# Fitting a helical minibinder to a peroxiredoxin

A lysine sits in a loop at the heart of this binding site, offering a partner both a charged tip and a long hydrocarbon stem. It belongs to the target, a thioredoxin-dependent peroxiredoxin from the FCB group of bacteria.

Target sequence: MSLLSVIVASFIIFQSCGGNADNLSVGNSAPGFTLEDYEGNTYSLLDYKGKNPVIIYFYPKANTPGCTKQACGIRDSFSKFKENDIVIFGISVDSKASIKEFINDYNLNFPLLSDEKKEVSNAYGVLNTIGLDSRITFIINKQGIIASILKDVDVETHADEVFNLAVKLK

Starting binder, 76 residues: GLEELERQIRILEMQMIMVLRAIDMLFRMRAESGSKEERKRLKRQIMRLLKILNKMINRWERMNKRRKRMKAALAQ

Backbone model:
């Protein structure tokens, strides 16, 4: 076993485990993903490149009051996202069954995607020490580049804030 | 100080993980139940635990912000 092989393996492990959470900045390419909603419809970030700004909002846990306020705010404003060709997804590590109940309980009208395997949450660096997503929103331009990262989200004003940022990227 | 705050954060995280496991267990029990009345009871228990978890998340976030401020002050 060579010293070089050990160094390379250590470097790969360090980047995968410690670097991902701190490496995403405005100007980086957004990590790709393919996730499903509760009905099994697939959504891939790449499908929107060249077409739409994309808002990805991560939230800790479906059917909690904070996440409910955030989702209902988006629900109430969803027509203006559509009218302006702005794509928005909610992502959490909840199961499809839990997301289905959340959607039905609050009549939510936009895609909520399940990252139960936590792979996308890890790639975006939002997975916290208790195994849930931090409340962080990424706004991605038509070129697939992160244009804004919102880490101090106010659930009462979030829908308006993300709309105002994304509409500038049309 | 900082060491005591970090211990308090770890304790809260363990409590949150226990609540998350309880919620997961209740969801599995509800999914397997054929009784309408049991499914309603389990839904109420799940919703109650989700409210408790939300309060714990809010407290945990405040403690993490305090930790960040204390670390920044010590670095000066």
């Amino acid at each position: 076993m060579s010293l070089l092989s050990v160094i390379v393996a250590s470097f790969i492990i360090f980047q995968s485990c410690g670097g991902n959470a701190d490496n995403l900045s405005v100007g980086n390419s957004a990590p790709g993903f393919t996730l499903e909603d509760y009905e099994g419809n697939t959504y891939s970030l790449l499908d929107y490149k060249g077409k739409n700004p994309v808002i990805i909002y991560f939230y800790p846990k479906a059917n909690t009051p904070g996440c409910t306020k955030q989702a209902c705010g988006i629900r109430d404003s969803f027509s203006k996202f559509k009218e302006n060709d702005i794509v928005i997804f909610g992502i959490s590590v909840d199961s499809k069954a839990s997301i289905k109940e959340f959607i039905n309980d609050y009549n939510l009208n936009f895609p909520l995607l399940s990252d139960e395997k936590k792979e996308v949450s890890n790639a975006y660096g939002v997975l916290n020490t208790i195994g849930l997503d931090s409340r962080i929103t990424f706004i991605i331009n038509k070129q697939g580049i992160i244009a804004s990262i919102l880490k101090d989200v106010d659930v009462e004003t979030h829908a308006d804030e993300v709309f105002n940022l994304a509409v500038k990227l049309k | 100080g900082l060491e005591e705050l970090e211990r308090q954060i770890r304790i809260l995280e363990m409590q949150m993980i226990m609540v998350l496991r309880a919620i997961d267990m209740l969801f599995r029990m509800r999914a397997e139940s054929g009784s309408k009345e049991e499914r309603k009871r389990l839904k109420r228990q799940i919703m109650r635990l989700l409210k408790i978890l939300n309060k714990m998340i809010n407290r945990w976030e405040r403690m993490n912000k305090r930790r960040k401020r204390m670390k920044a002050a010590l670095a000066q």

At the outset, leucines from both binder helices rest against the target's Lys61. Helix 1 also meets the target loop carrying Ile130 and Leu132, while helix 2 runs past Asn63, Thr64 and Pro65. All structures and binding effects here come from calculation, not experiment. Each design mutates the parent, meaning the best design so far.

## Design 1

Problem: Isoleucine 17, in binder helix 1, rests against target Ile130. What follows from changing isoleucine 17 to valine?

Solution: The mutation is predicted to be harmless but brings no gain, so the parent stays. Valine, one carbon smaller, only grazes Ile130, suggesting that close packing at this spot contributes little.

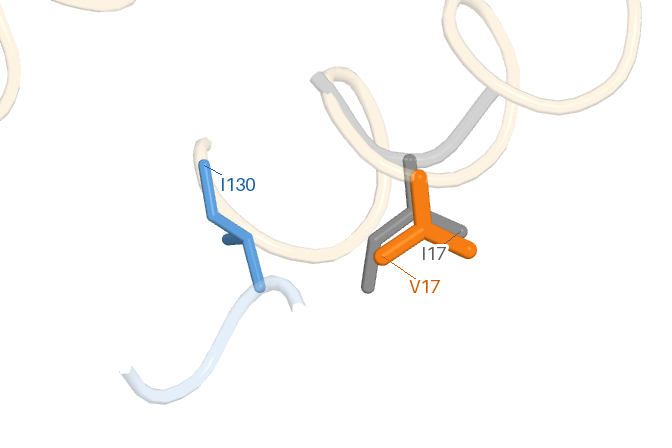
Isoleucine 17 to valine beside target Ile130, with the old side chain gray, the new one orange and target residues blue. Dashes in these pictures mark polar contacts in a single prediction; only those that persist from model to model count as bonds in the text.

## Design 2

Problem: In binder helix 2, Trp60 lies against target Asn128. How does tryptophan 60 to leucine fare?

Solution: The modelled interaction gets stronger, and this design becomes the parent. Leu60 makes no lasting target contact, but binder Lys51 now meets target Pro65, and binder Ile57 meets target Pro60. Removing the bulky ring may let helix 2 settle against that loop.

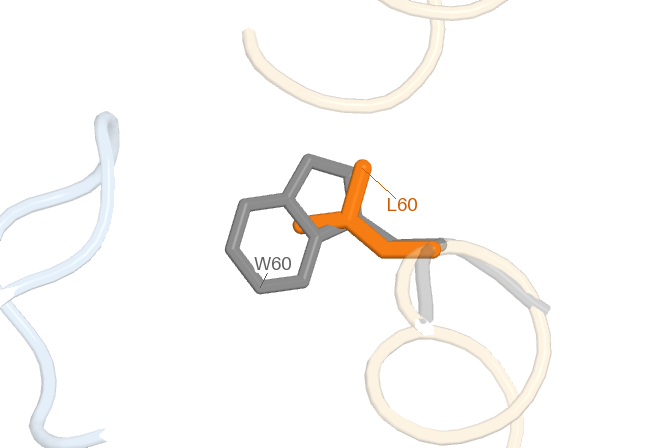
Tryptophan 60 to leucine, with the old binder laid onto the new pose and no target residue near enough to draw.

## Design 3

Problem: Leu20, in binder helix 1, touches target Lys61 and Leu132. What is the effect of leucine 20 to tyrosine?

Solution: The calculation disfavors it. Tyrosine keeps both partners, so the contacts alone do not explain the loss. Its broad, flat ring may fit between them less comfortably.

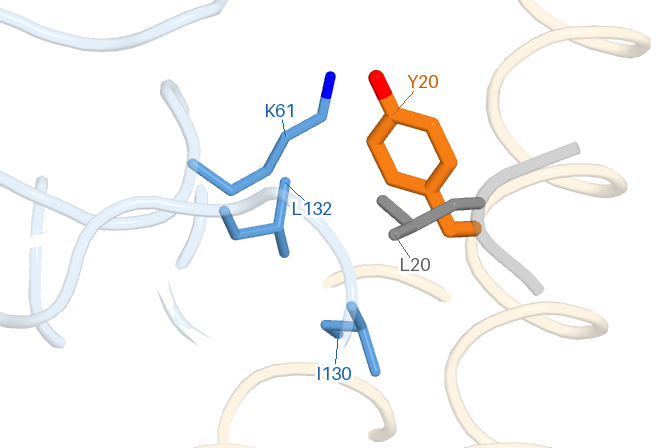
Leucine 20 to tyrosine, with target Lys61, Ile130 and Leu132.

## Design 4

Problem: Asn54, in binder helix 2, lies against target Thr64 and Pro65 and hydrogen-bonds to the Gly66 backbone. What happens on changing asparagine 54 to leucine?

Solution: The modelled interaction gets much weaker. Leucine retains only Pro65, and other contacts rearrange, with binder Lys51 and Leu53 losing their packing. The two side chains are similar in size, so the likely cause is the missing amide, whose hydrogen bond may position the helix.

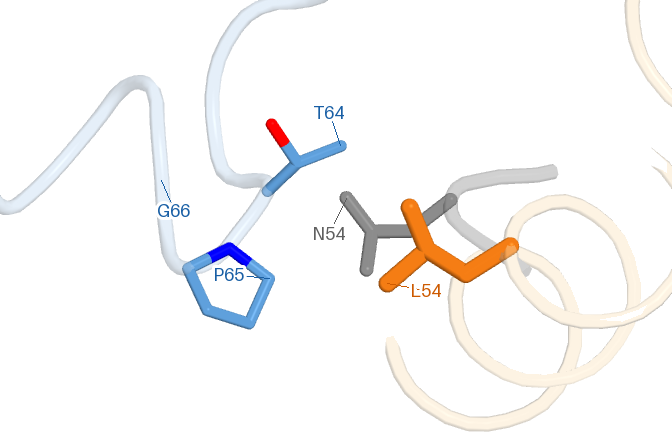
Asparagine 54 to leucine, with target Thr64, Pro65 and Gly66.

## Design 5

Problem: Binder Leu20 spans target Lys61 and Leu132. How does leucine 20 to methionine compare?

Solution: This mutation is predicted to be harmful. Methionine keeps Leu132 but loses Lys61, which suggests that the position needs a particular shape as well as a nonpolar side chain.

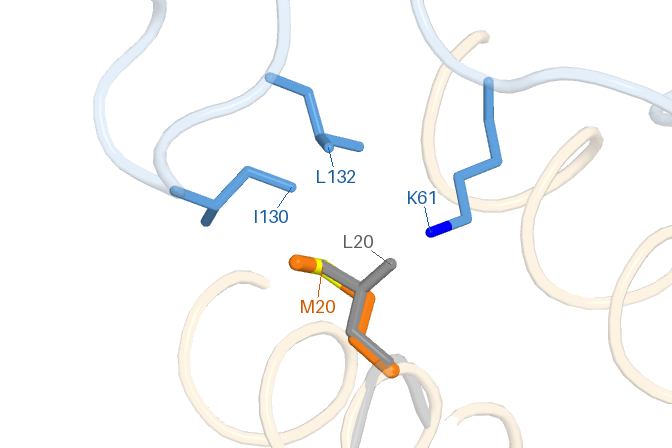
Leucine 20 to methionine, with target Lys61, Ile130 and Leu132.

## Design 6

Problem: Leu53, in binder helix 2, leans on target Lys61. What does leucine 53 to histidine do?

Solution: It is strongly disfavored by the calculation. The binder shifts, histidine merely brushes target Ile130 and Leu132, and binder Lys51 and Asn54 lose their packing around target Pro65. A polar ring probably cannot take leucine's place against the lysine stem.

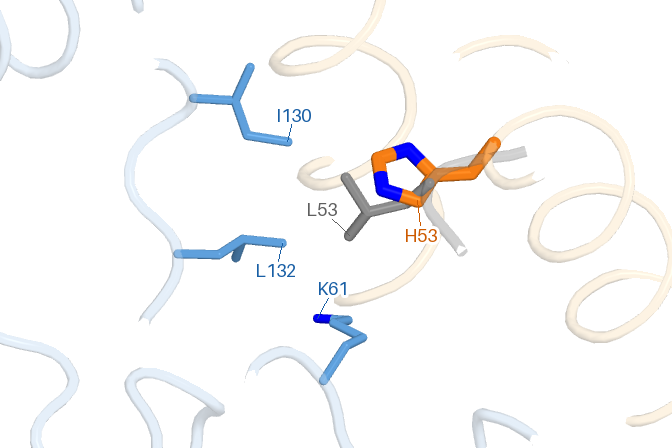
Leucine 53 to histidine, with target Lys61, Ile130 and Leu132.

## Design 7

Problem: Leu50, in binder helix 2, nestles among target Lys61, Asn63 and Thr64. What comes of changing leucine 50 to alanine?

Solution: The change is predicted to be very harmful. Alanine reaches only Thr64, binder Met47 leaves Asn63, and binder Lys43 loses its salt bridge to target Glu101. New contacts, including a salt bridge from binder Asp24 to Lys61, apparently cannot replace the space that leucine fills.

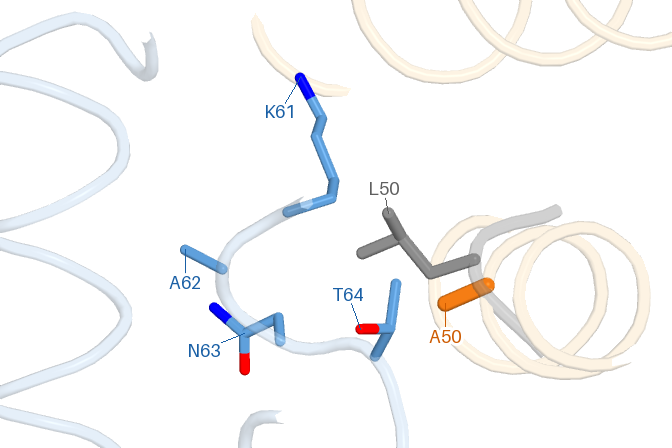
Leucine 50 to alanine, with target Lys61, Ala62, Asn63 and Thr64.

## Design 8

Problem: Glu13, in binder helix 1, hydrogen-bonds to target Thr129 and touches Ile130. How does glutamate 13 to aspartate fare?

Solution: The modelled interaction is about unchanged, and the parent stays. Aspartate preserves both contacts, so the shorter acid seems to reach well enough.

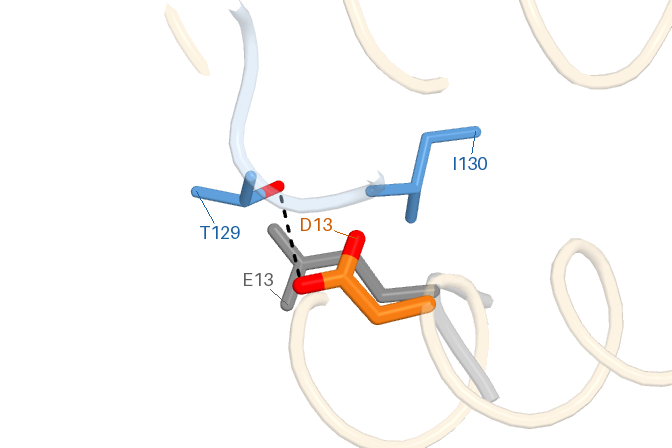
Glutamate 13 to aspartate, with target Thr129 and Ile130.

## Design 9

Problem: Binder Leu53 rests on target Lys61. What follows from leucine 53 to tyrosine?

Solution: The modelled interaction weakens greatly. Tyrosine lies against target Ile130 and Leu132 instead, and the binder moves, giving up contacts from Met47, Leu50 and Lys51 to the Lys61 loop. As with histidine, a ring here seems to displace helix 2.

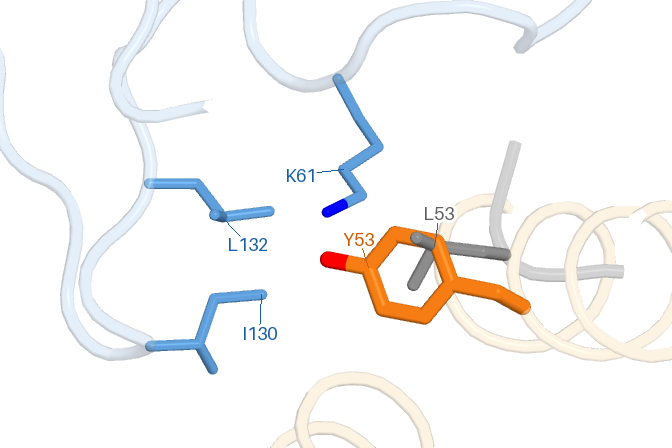
Leucine 53 to tyrosine, with target Lys61, Ile130 and Leu132.

## Design 10

Problem: Binder Leu20 touches the target's charged Lys61 and nonpolar Leu132. What is the effect of leucine 20 to aspartate?

Solution: The calculation disfavors the swap. Binder Asp20 and Asp24 both form salt bridges with Lys61, but leucine's packing is gone. Charge pairing probably fails to repay that loss and the cost of stripping water from the acid.

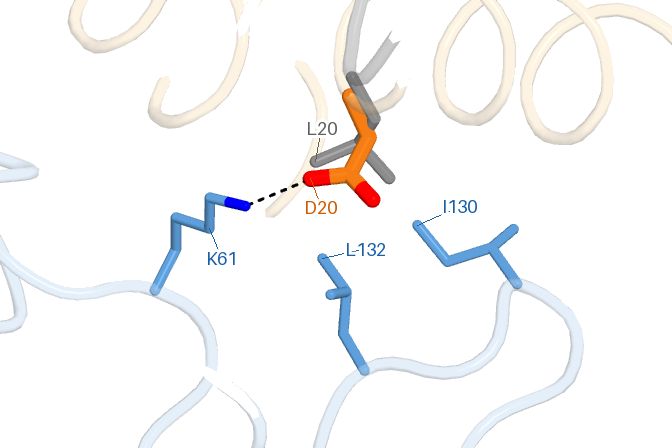
Leucine 20 to aspartate, with target Lys61, Ile130 and Leu132.

## Design 11

Problem: Changing leucine 20 to isoleucine puts an isomer at the binder position touching target Lys61 and Leu132. What results?

Solution: It is predicted to be harmful. Like methionine, isoleucine holds Leu132 and loses Lys61. Since size is unchanged, the position of the branch likely matters.

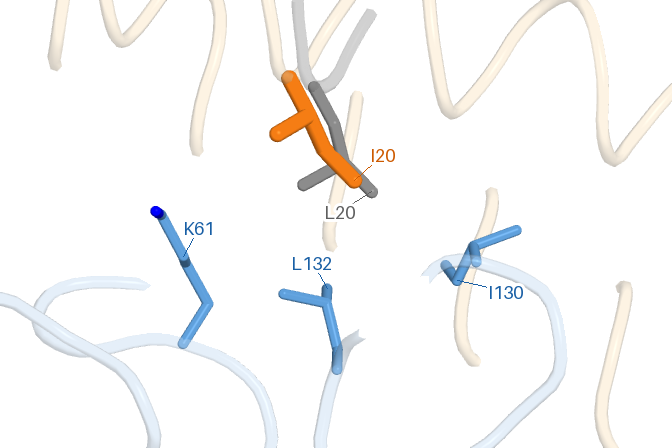
Leucine 20 to isoleucine, with target Lys61, Ile130 and Leu132.

## Design 12

Problem: The parent still has Leu20 against target Lys61 and Leu132. How does leucine 20 to serine compare?

Solution: The modelled interaction gets far weaker. Serine scarcely reaches either partner, although binder Asp24 pairs with Lys61. This small polar residue offers neither substantial packing nor a salt bridge of its own, which may explain the larger loss.

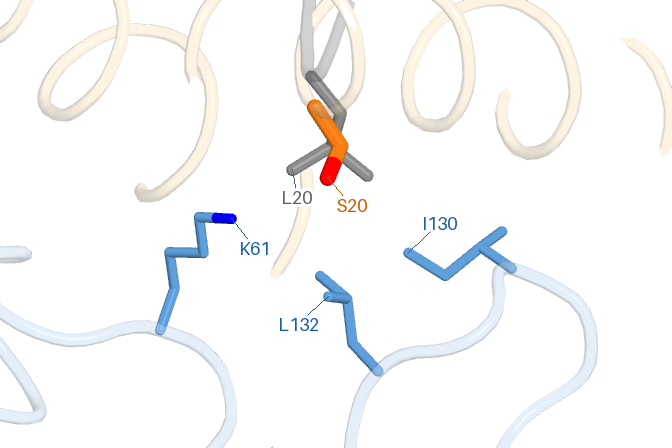
Leucine 20 to serine, with target Lys61, Ile130 and Leu132.

## Design 13

Problem: Phe27, in binder helix 1, sits against Ser98 in a target helix. What does phenylalanine 27 to lysine do?

Solution: The mutation is predicted to be helpful and joins Leu60 in a new parent. Lys27 hydrogen-bonds to Ser98, although it also lies near the like charge of target Lys61. A flexible hydrogen-bond donor probably suits this polar patch well enough to outweigh any repulsion.

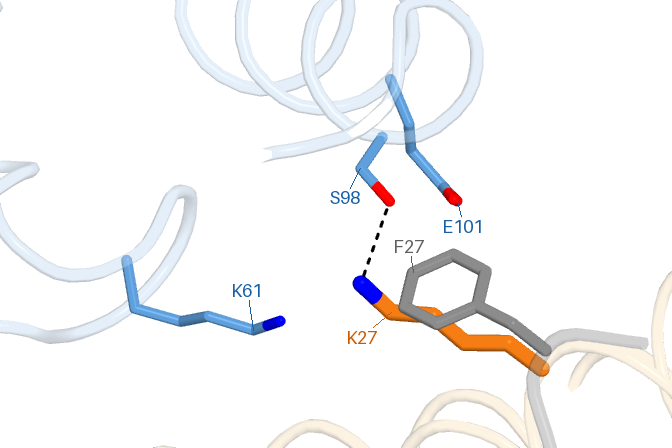
Phenylalanine 27 to lysine, with target Lys61, Ser98 and Glu101.

## Design 14

Problem: In the new parent, Leu53 still contacts target Lys61. What happens on changing leucine 53 to glutamate?

Solution: The calculation strongly disfavors it. No reliable binding arrangement emerges, so new contacts cannot be assigned. Together with histidine and tyrosine, this suggests that the position needs a compact nonpolar side chain, even beside a positive charge.

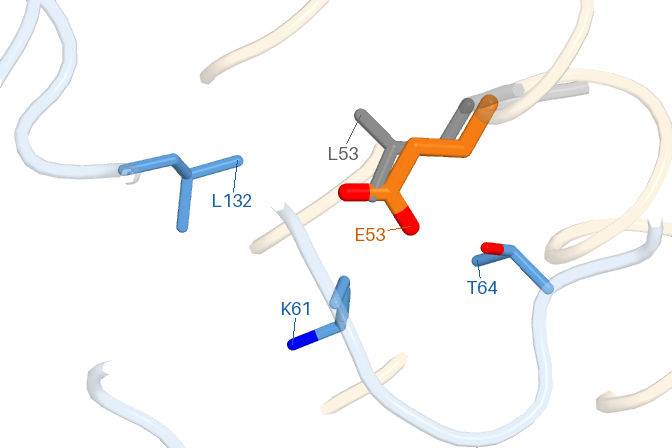
Leucine 53 to glutamate, with target Lys61, Thr64 and Leu132.

## Design 15

Problem: Lys65, in binder helix 2, forms a salt bridge with target Asp152. How does lysine 65 to tyrosine fare?

Solution: The change is predicted to be harmless, with no real gain, and the parent stays. Tyrosine finds no stable partner on the target, implying that the salt bridge adds little.

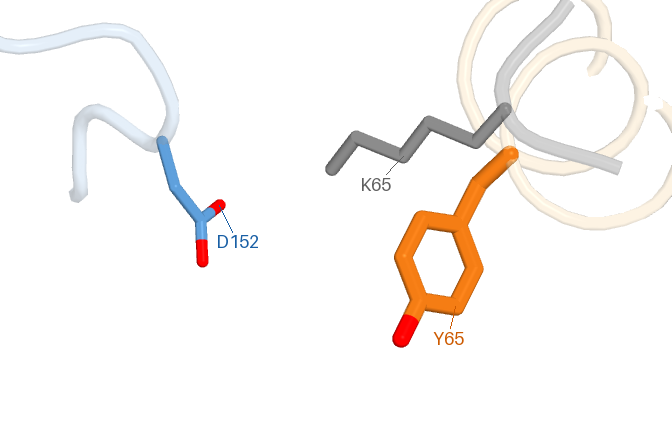
Lysine 65 to tyrosine, with target Asp152.

## What the target wants

The best binder is design 13, which combines tryptophan 60 to leucine with phenylalanine 27 to lysine. Its modelled interaction is much stronger than the starting binder's, and its interface is predicted with confidence.

Final binder: GLEELERQIRILEMQMIMVLRAIDMLKRMRAESGSKEERKRLKRQIMRLLKILNKMINRLERMNKRRKRMKAALAQ

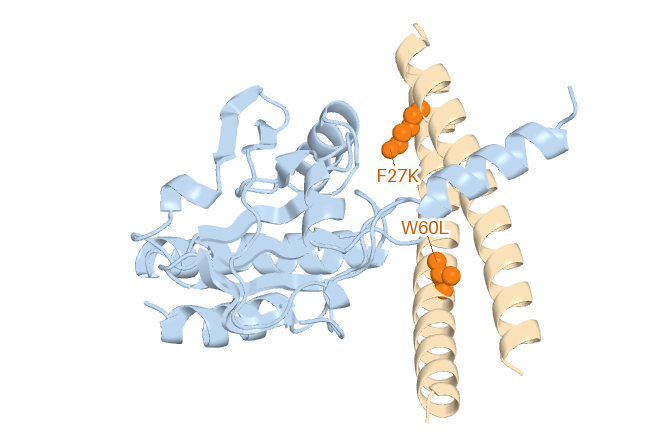
The final complex, with the target pale blue, the binder pale orange and side chains that differ from the start as orange spheres.

The predictions favor surrounding target Lys61 with leucines at binder positions 20, 50 and 53, and keeping asparagine at 54 to hydrogen-bond with the same loop's backbone. Beyond this core, they prefer lysine to phenylalanine at 27, facing target Ser98, and leucine to the bulkier tryptophan at 60. Binder positions 13, 17 and 65 each tolerate the one substitution tried.

The calculations argue against rings or an acid at 53, shrinking 50 to alanine, removing the amide at 54, and even conservative replacements at 20. Every design that gains a salt bridge to Lys61 also sacrifices a core leucine and is disfavored. The modelled preference is for close nonpolar packing around this lysine, which pairing with its charge does not replace.